Side-chain swaps in a nanobody designed against a ThiS family protein

The target is a ThiS family protein from Clostridia: MNITVQLYPPLKFPDGAEYHQLEVKEGLSIGDLLKRLEAEGAFGDYSYQAVFAMVENDVAINDYILKAGQTVKILLRPAGG

The starting nanobody, numbered sequentially rather than by an antibody scheme, is: QVQLVESGGGLVQAGGSLRLSCAASGSISDINIMGWYRQAPGKERELVAAILSSGIIDYADSVKGRFTISRDNAKNTVYLQMNSLKPEDTAVYYCNFVDLYIPGGRLKLDEYWGKGTPVTVSS

This is the structural model for those sequences.
């Protein structure tokens, strides 16, 4: 299935792009996606624990199962201090 | 609703400088990202610089050392100082504002774009 991943500054894909359409297996969770993106270098020096994901303009928990055609927006967590 | 008003573009010779401004008006949260993107003819829009309300700054590699982004939180205004301009900096520059806010306890994201301000750098 295809999903779109959009990264917000300062996050970017290794090629410098801010968004890509990715083909992923059905049943992929947000947590799995974030770990994969970290492993591919999308978060630079930030860990996947420093980011959060939004789907359909709501925060998505790590156990959320993605659906075909969804856009995942990934942002650096607001600094809490 | 947020409205964005861009200014400061124009025609400049290579090696010159321009300063872009973008004022955001309306209801704005304390957690946001302000930035500048540009699009040259026949190319995709690209990030130039972004500044988060936390103070984190991100630049495109092509502009590092020449461009400086800053913000005035009292005026909700973002600035882009563009020095040592090159013909390849010729593009329409767009202000971008991403607002993160919590209506009723749920985090929401709104994204706004300016109309664009043309910058032409002649050789």
């Amino acid at each position: 299935m295809n999903i779109t991943v959009q990264l917000y500054p300062p996050l970017k894909f290794p090629d410098g792009a801010e968004y890509h359409q990715l083909e992923v297996k059905e049943g992929l969770s947000i947590g799995d996606l974030l770990k994969r993106l970290e492993a591919e270098g999308a978060f630079g020096d930030y860990s996947y624990q420093a980011v959060f994901a939004m789907v359909e303009n709501d925060v998505a928990i790590n156990d959320y199962i993605l659906k075909a055609g969804q856009t995942v927006k990934i942002l650096l967590r607001p600094a809490g201090g | 609703q947020v409205q964005l008003v861009e200014s400061g573009g124009g025609l400049v010779q290579a090696g010159g400088s321009l300063r872009l401004s973008c004022a955001a008006s309306g209801s704005i949260s304390d957690i946001n990202i302000m930035g500048w993107y540009r699009q040259a003819p026949g190319k995709e829009r690209e990030l130039v610089a972004a500044i988060l309300s936390s103070g984190i700054i991100d630049y495109a590699d092509s502009v590092k050392g020449r461009f400086t982004i800053s913000r005035d939180n009292a005026k909700n205004t973002v600035y882009l100082q563009m020095n040592s301009l090159k013909p390849e900096d010729t593009a329409v520059y767009y202000c971008n504002f991403v607002d993160l806010y919590i209506p009723g306890g749920r985090l929401k994201l709104d994204e706004y774009w300016g109309k664009g301000t043309p910058v032409t750098v002649s050789s």

All structures and effects on binding described here are computed predictions, not measurements.

As a variant of the starting nanobody, Asn32→Tyr + Ser54→Thr + Ile102→Thr is predicted to be a stronger binder. None of the old side chains has a persistent target contact, and of the new ones only Thr54, in CDR2, grazes target Ala79. Binder Ile33 also gains contact with target Tyr8, but no single swap can be credited. This design becomes the parent sequence, on which further swaps are made until one improves on it.

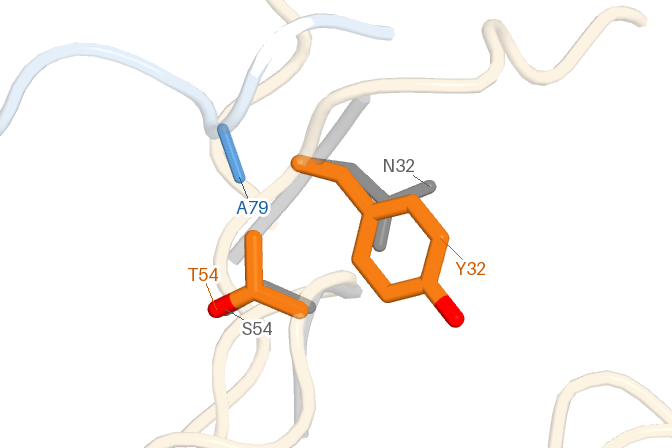
Ser54→Thr and Asn32→Tyr with target Ala79, showing old side chains in gray, new ones in orange and target residues in blue. Dashes in these pictures mark polar contacts in a single prediction; the text follows the consensus of the predictions, so the two can differ.

Modelled engagement of the target by the Ile33→Val + Ala50→Leu + Leu52→Lys variant wanes sharply. In the parent sequence, these CDR1 and CDR2 residues rest against target Tyr8, Pro9 and Pro10, respectively, whereas the variant cannot be placed reliably. Extra bulk and a charge probably suit this row of rings poorly.

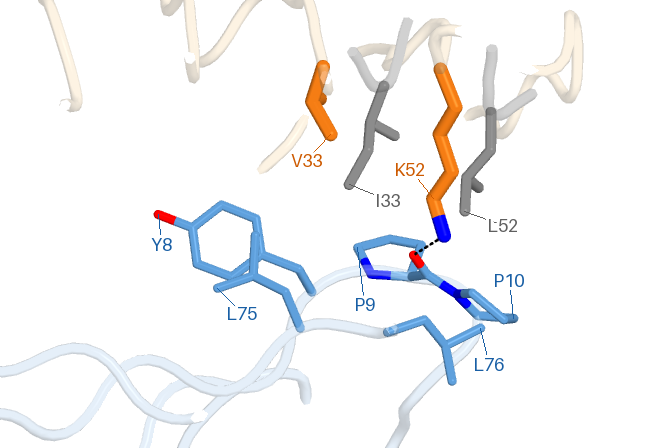
Leu52→Lys and Ile33→Val with target Tyr8, Pro9 and Pro10.

With Thr54→Ser + Lys108→Arg + Asp110→Lys in place, the nanobody is expected to bind about as well, and the parent sequence stays. In CDR3, Arg108 keeps the lysine's salt bridge to target Asp58 and hydrogen bond to the backbone of target Asn57, suggesting that either positive side chain serves. Ser54 gives up only a marginal contact, and position 110 has none to lose.

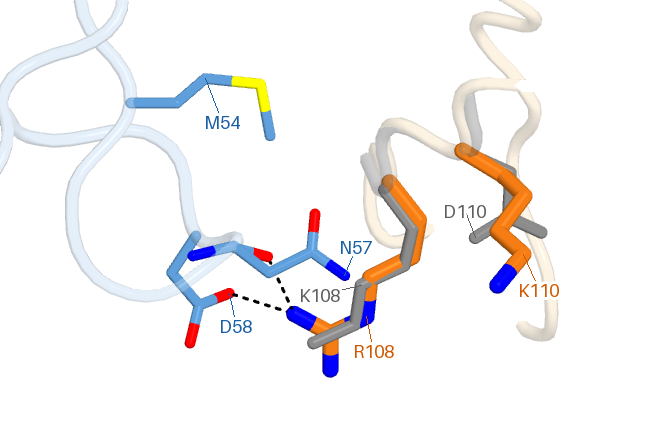
Lys108→Arg and Asp110→Lys with target Met54, Asn57 and Asp58.

For Leu107→Gln + Lys108→Leu + Leu109→Tyr, the model expects binding to fall steeply. In the parent sequence, Leu107 lies against target Phe52 and Val59, Lys108 pairs with target Asp58, and Leu109 covers target Met54 and Leu75. No dependable binding mode emerges for the variant, plausibly because this CDR3 stretch loses its matching pattern of nonpolar, positive and nonpolar side chains.

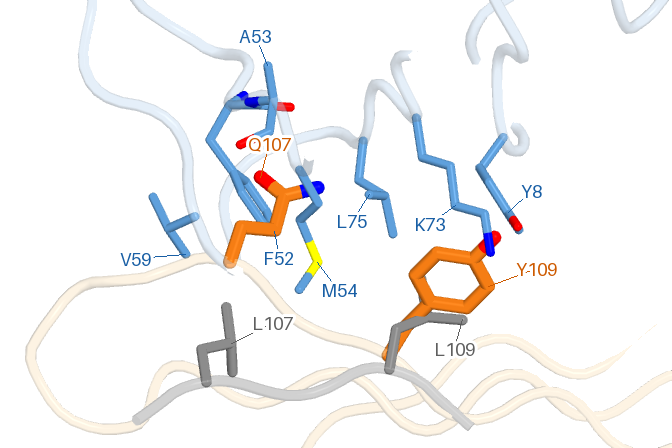
Leu107→Gln and Leu109→Tyr, overlaid on the parent sequence's pose, with target Phe52, Met54, Val59 and Leu75.

Ile56→Tyr + Asp58→Glu greatly reduces predicted binding. Tyr56 still meets target Pro10, and Glu58 keeps the salt bridge to target Lys12, but binder positions 52 and 58 both lose Pro10. Binder Lys108 also releases target Asn57, while Glu111 gains a salt bridge to target Lys73. The bulkier CDR2 may shift how the whole nanobody sits.

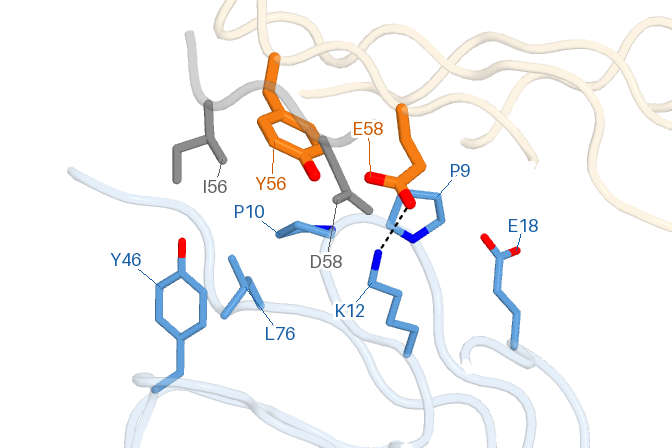
Asp58→Glu and Ile56→Tyr with target Pro9, Pro10 and Lys12.

Relative to the parent sequence, Ile57→Thr + Asp110→Arg is a stronger predicted binder, and both swaps are carried forward. Neither position 57 in CDR2 nor 110 in CDR3 touches the target consistently, before or after, so the contacts do not explain the gain.

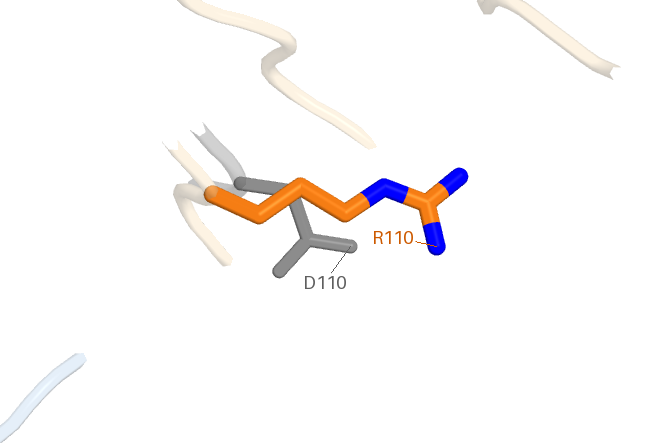
Asp110→Arg, with no target residue near enough to draw.

Computed engagement by the Ile33→Tyr + Thr54→Met variant drops markedly. Tyr33 contacts target Tyr8 and Pro9, as isoleucine does, and the new methionine reaches target Pro78 and Ala79. Binder Glu111 gains a salt bridge to target Lys73, while framework Tyr37 loses target Glu18. Added contacts evidently need not mean a better fit.

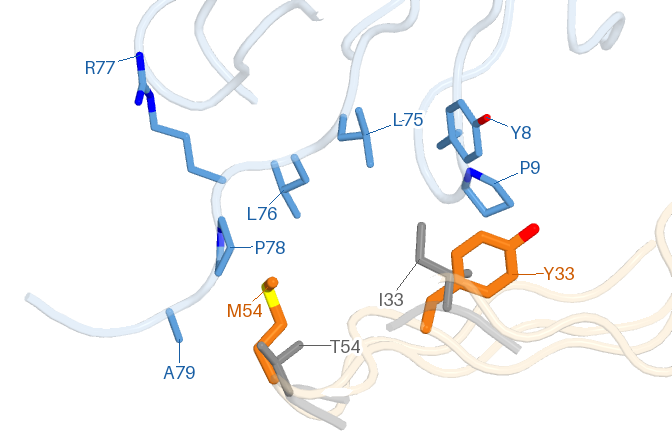
Ile33→Tyr and Thr54→Met with target Tyr8, Pro9, Pro78 and Ala79.

With Ile33→Tyr alone, the nanobody is predicted to bind far worse. The tyrosine again meets target Tyr8 and Pro9, but binder Lys108 loses its hydrogen bond and contact with target Asn57. The ring is probably too large for the isoleucine's space, and it could account for the preceding result without the methionine.

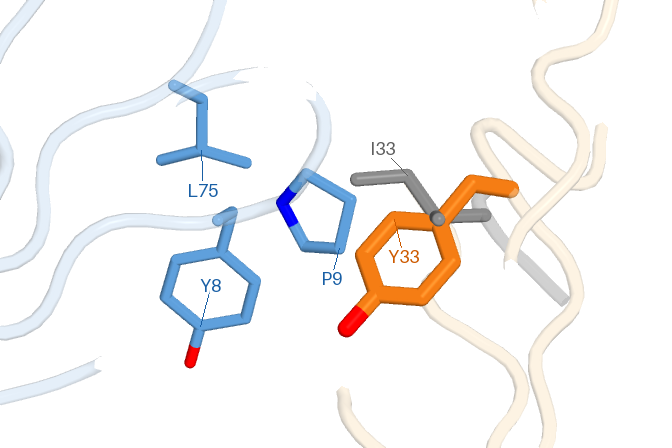
Ile33→Tyr with target Tyr8, Pro9 and Leu75.

For Leu52→Asn + Asp58→Gly + Leu109→Ile, binding is expected to fall a long way. Asn52 leaves target Pro10, and Gly58 only brushes it and cannot pair with target Lys12, which binder Asp61 takes up instead. Ile109 retains target Met54 but loses Tyr8 and Leu75. Thinner nonpolar contact in both CDR2 and CDR3 is a likely cause.

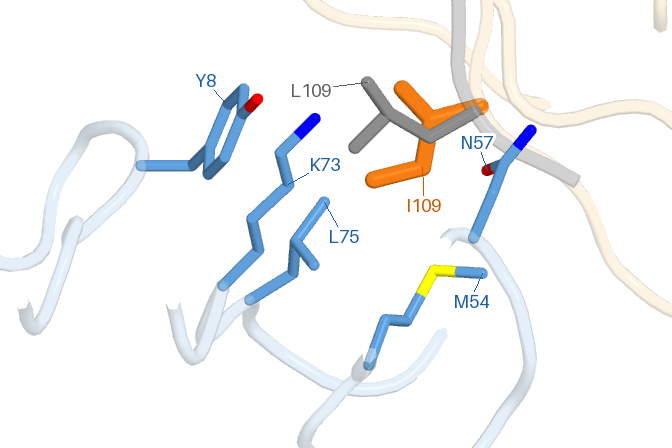
Leu109→Ile with target Tyr8, Met54, Asn57 and Leu75.

The effect of Leu52→Glu + Glu111→Gly is a large loss of predicted binding, with no trustworthy placement on the target. One swap puts a charge where leucine covers target Pro10. The other removes the CDR3 side chain that lies along target Tyr8 and hydrogen-bonds to it. Either could be responsible.

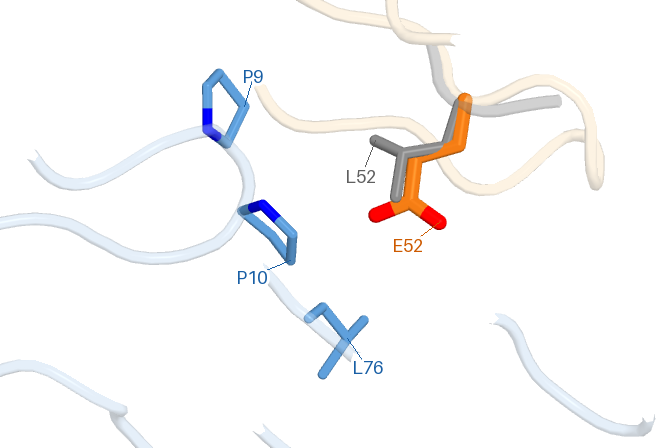
Leu52→Glu, overlaid on the parent sequence's pose, with target Pro9, Pro10 and Leu76.

Asp58→Glu + Arg106→Glu is modelled as a roughly equal binder and is not adopted. Binder Glu58 keeps both target Pro10 and the salt bridge to target Lys12, which points to Tyr56 as the likelier problem in the earlier pairing. In CDR3, Glu106 trades a salt bridge with target Asp58 for a close approach of like charges, while Leu100 gains target Pro78. That bridge may matter little, or its loss may be offset.

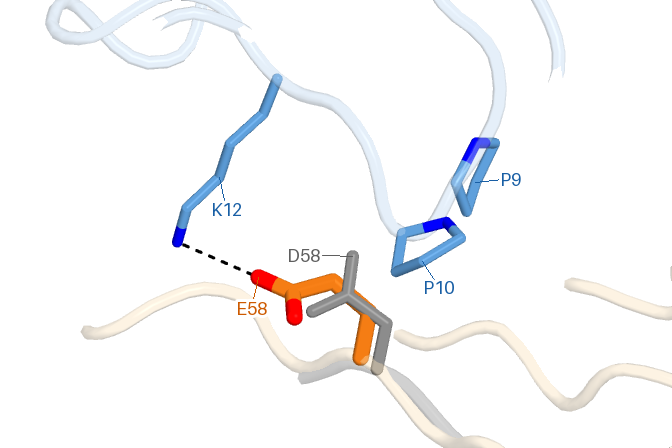
Binder Asp58→Glu with target Pro9, Pro10 and Lys12.

Predicted engagement by the Leu107→Phe + Leu109→Ile variant wanes. Phe107 meets target Pro78 in place of Phe52 and Val59. Ile109 again keeps target Met54 without Tyr8 or Leu75, and binder Ile33 also loses Tyr8. Both swaps are nonpolar, so shape appears to matter here as well as hydrophobicity.

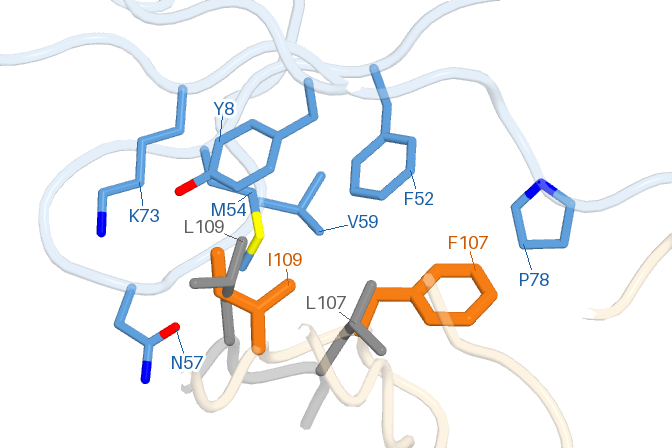
Leu109→Ile and Leu107→Phe with target Phe52, Met54, Val59 and Pro78.

With Ile31→Val + Leu52→Ile + Asp58→Gly in place, expected binding is about the same, and the parent sequence is retained. Val31 in CDR1 loses target Pro78, Ile52 skims target Pro9, Pro10 and Leu76, and Gly58 scarcely reaches Pro10. Binder Asp61 again pairs with target Lys12, although binder Lys64 brings a like charge close. Binder Asp58 thus seems dispensable, and a nonpolar substitute at 52 tolerable.

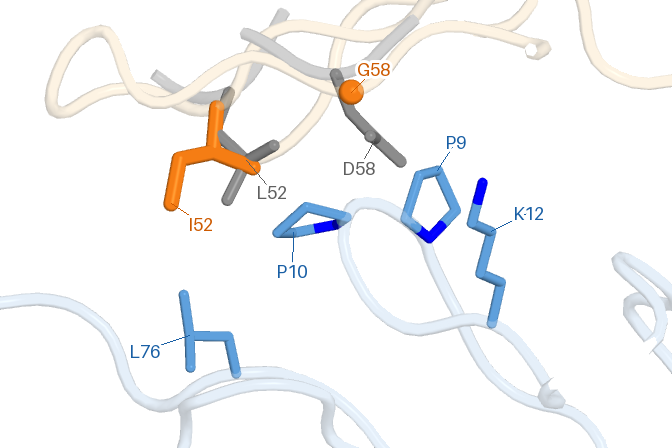
Leu52→Ile and Asp58→Gly with target Pro9, Pro10, Lys12 and Leu76.

For Pro103→Asp, the model expects binding to rise, and the swap joins the parent sequence. Neither residue makes a lasting target contact, so direct interactions offer no explanation. Replacing the rigid proline may let CDR3 settle into a more suitable shape.

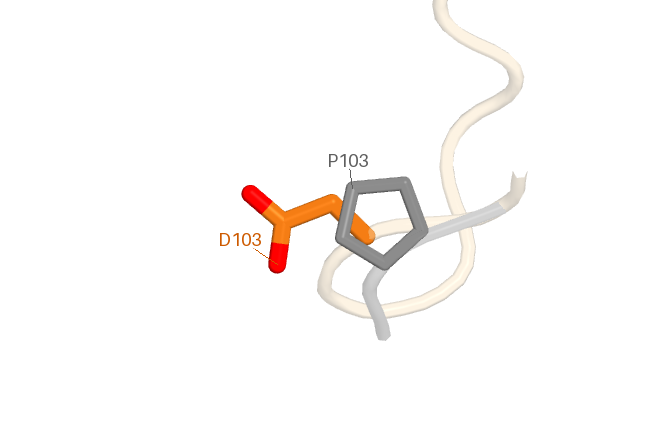
Pro103→Asp, with no target residue within drawing distance.

Leu109→Ile on its own reduces predicted binding. The isoleucine keeps target Met54 and Leu75 and the backbone hydrogen bond to target Asn57, and even adds target Tyr8, so the contacts do not account for the decline. Branching nearer the backbone may fit less well, and may also have contributed to both earlier losses involving this swap.

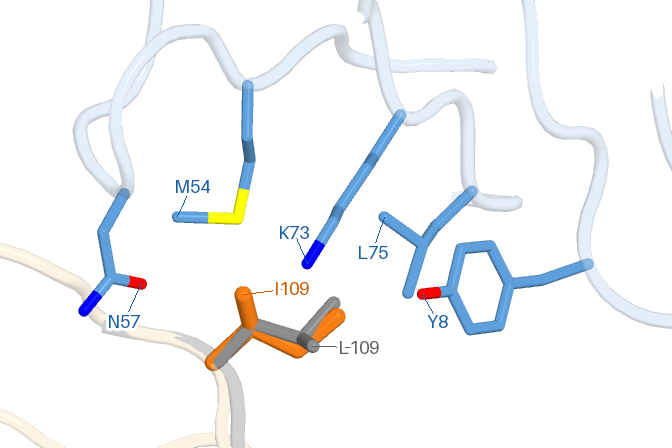
Leu109→Ile with target Tyr8, Met54, Asn57 and Leu75.

As a variant of the parent sequence, Leu109→Tyr + Glu111→Asn is a far weaker predicted binder, and its position on the target is uncertain. Tyrosine may be too bulky for the leucine's site on target Met54 and Leu75, and asparagine may be too short to keep the glutamate's hydrogen bond to target Tyr8. The two effects cannot be separated.

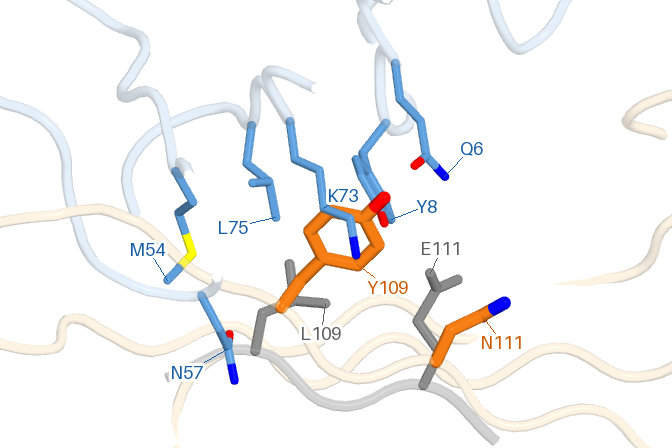
Leu109→Tyr and Glu111→Asn, overlaid on the parent sequence's pose, with target Tyr8, Met54 and Leu75.

Modelled engagement by the Leu107→Ile + Lys108→Gln variant weakens. Ile107 holds target Val59 but loses Phe52. Neutral Gln108 only grazes target Met54, Asn57 and Asp58, without the lysine's salt bridge or hydrogen bond. Both losses plausibly contribute.

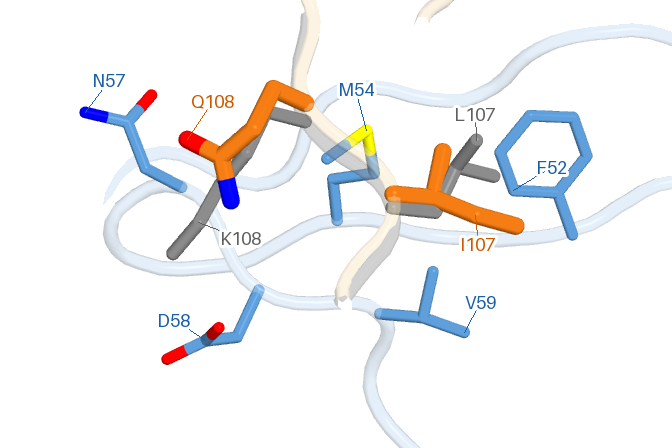
Leu107→Ile and Lys108→Gln with target Phe52, Asn57, Asp58 and Val59.

The best design overall carries Asn32→Tyr + Ser54→Thr + Ile57→Thr + Ile102→Thr + Pro103→Asp + Asp110→Arg and has the sequence: QVQLVESGGGLVQAGGSLRLSCAASGSISDIYIMGWYRQAPGKERELVAAILSTGITDYADSVKGRFTISRDNAKNTVYLQMNSLKPEDTAVYYCNFVDLYTDGGRLKLREYWGKGTPVTVSS

It is predicted to bind far better than the starting nanobody, through a confidently modelled interface. Tyr32, which had no persistent contact when introduced, now lies against target Leu75 and Pro78 and hydrogen-bonds to the backbone of target Leu76 and Arg77. It is the only swapped residue with a firm target contact. Framework Arg45 also forms a salt bridge with target Glu18, which binder Tyr37 touches as well.

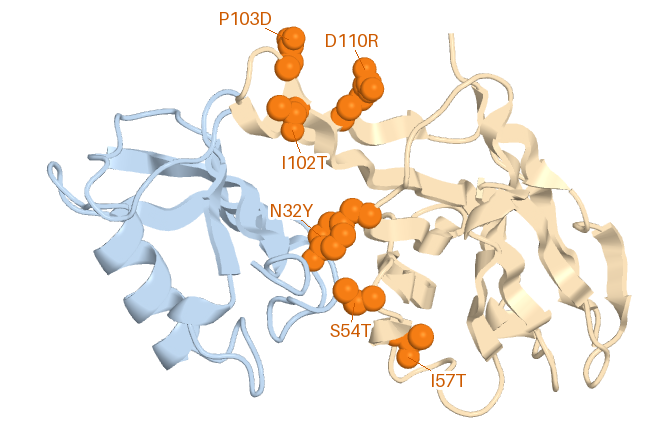
The whole final complex, with the target in pale blue, the binder in pale orange and side chains that differ from the start as orange spheres.

The predictions favor a binder that covers two target regions with closely fitting side chains. Target Tyr8, Pro9 and Pro10 take compact nonpolar residues, supplied by binder Ile33, Leu47, Ala50, Leu52, Ile56 and Val98, with Glu111 hydrogen-bonding to Tyr8. Target Phe52, Met54, Val59 and Leu75 take leucines at binder positions 107 and 109, with lysine or arginine at 108 reaching target Asn57 and Asp58. The salt bridges from binder positions 58 and 106 appear more negotiable.

The predictions disfavor tyrosine at binder position 33 and isoleucine at 109, each tested alone. Combined swaps also argue against polar or charged residues at 52, tyrosine at 56 or 109, a neutral residue at 108, and replacing Leu107 or Glu111. They favor keeping this core intact and varying the loop positions around it, where all the retained swaps lie, including the tyrosine at 32.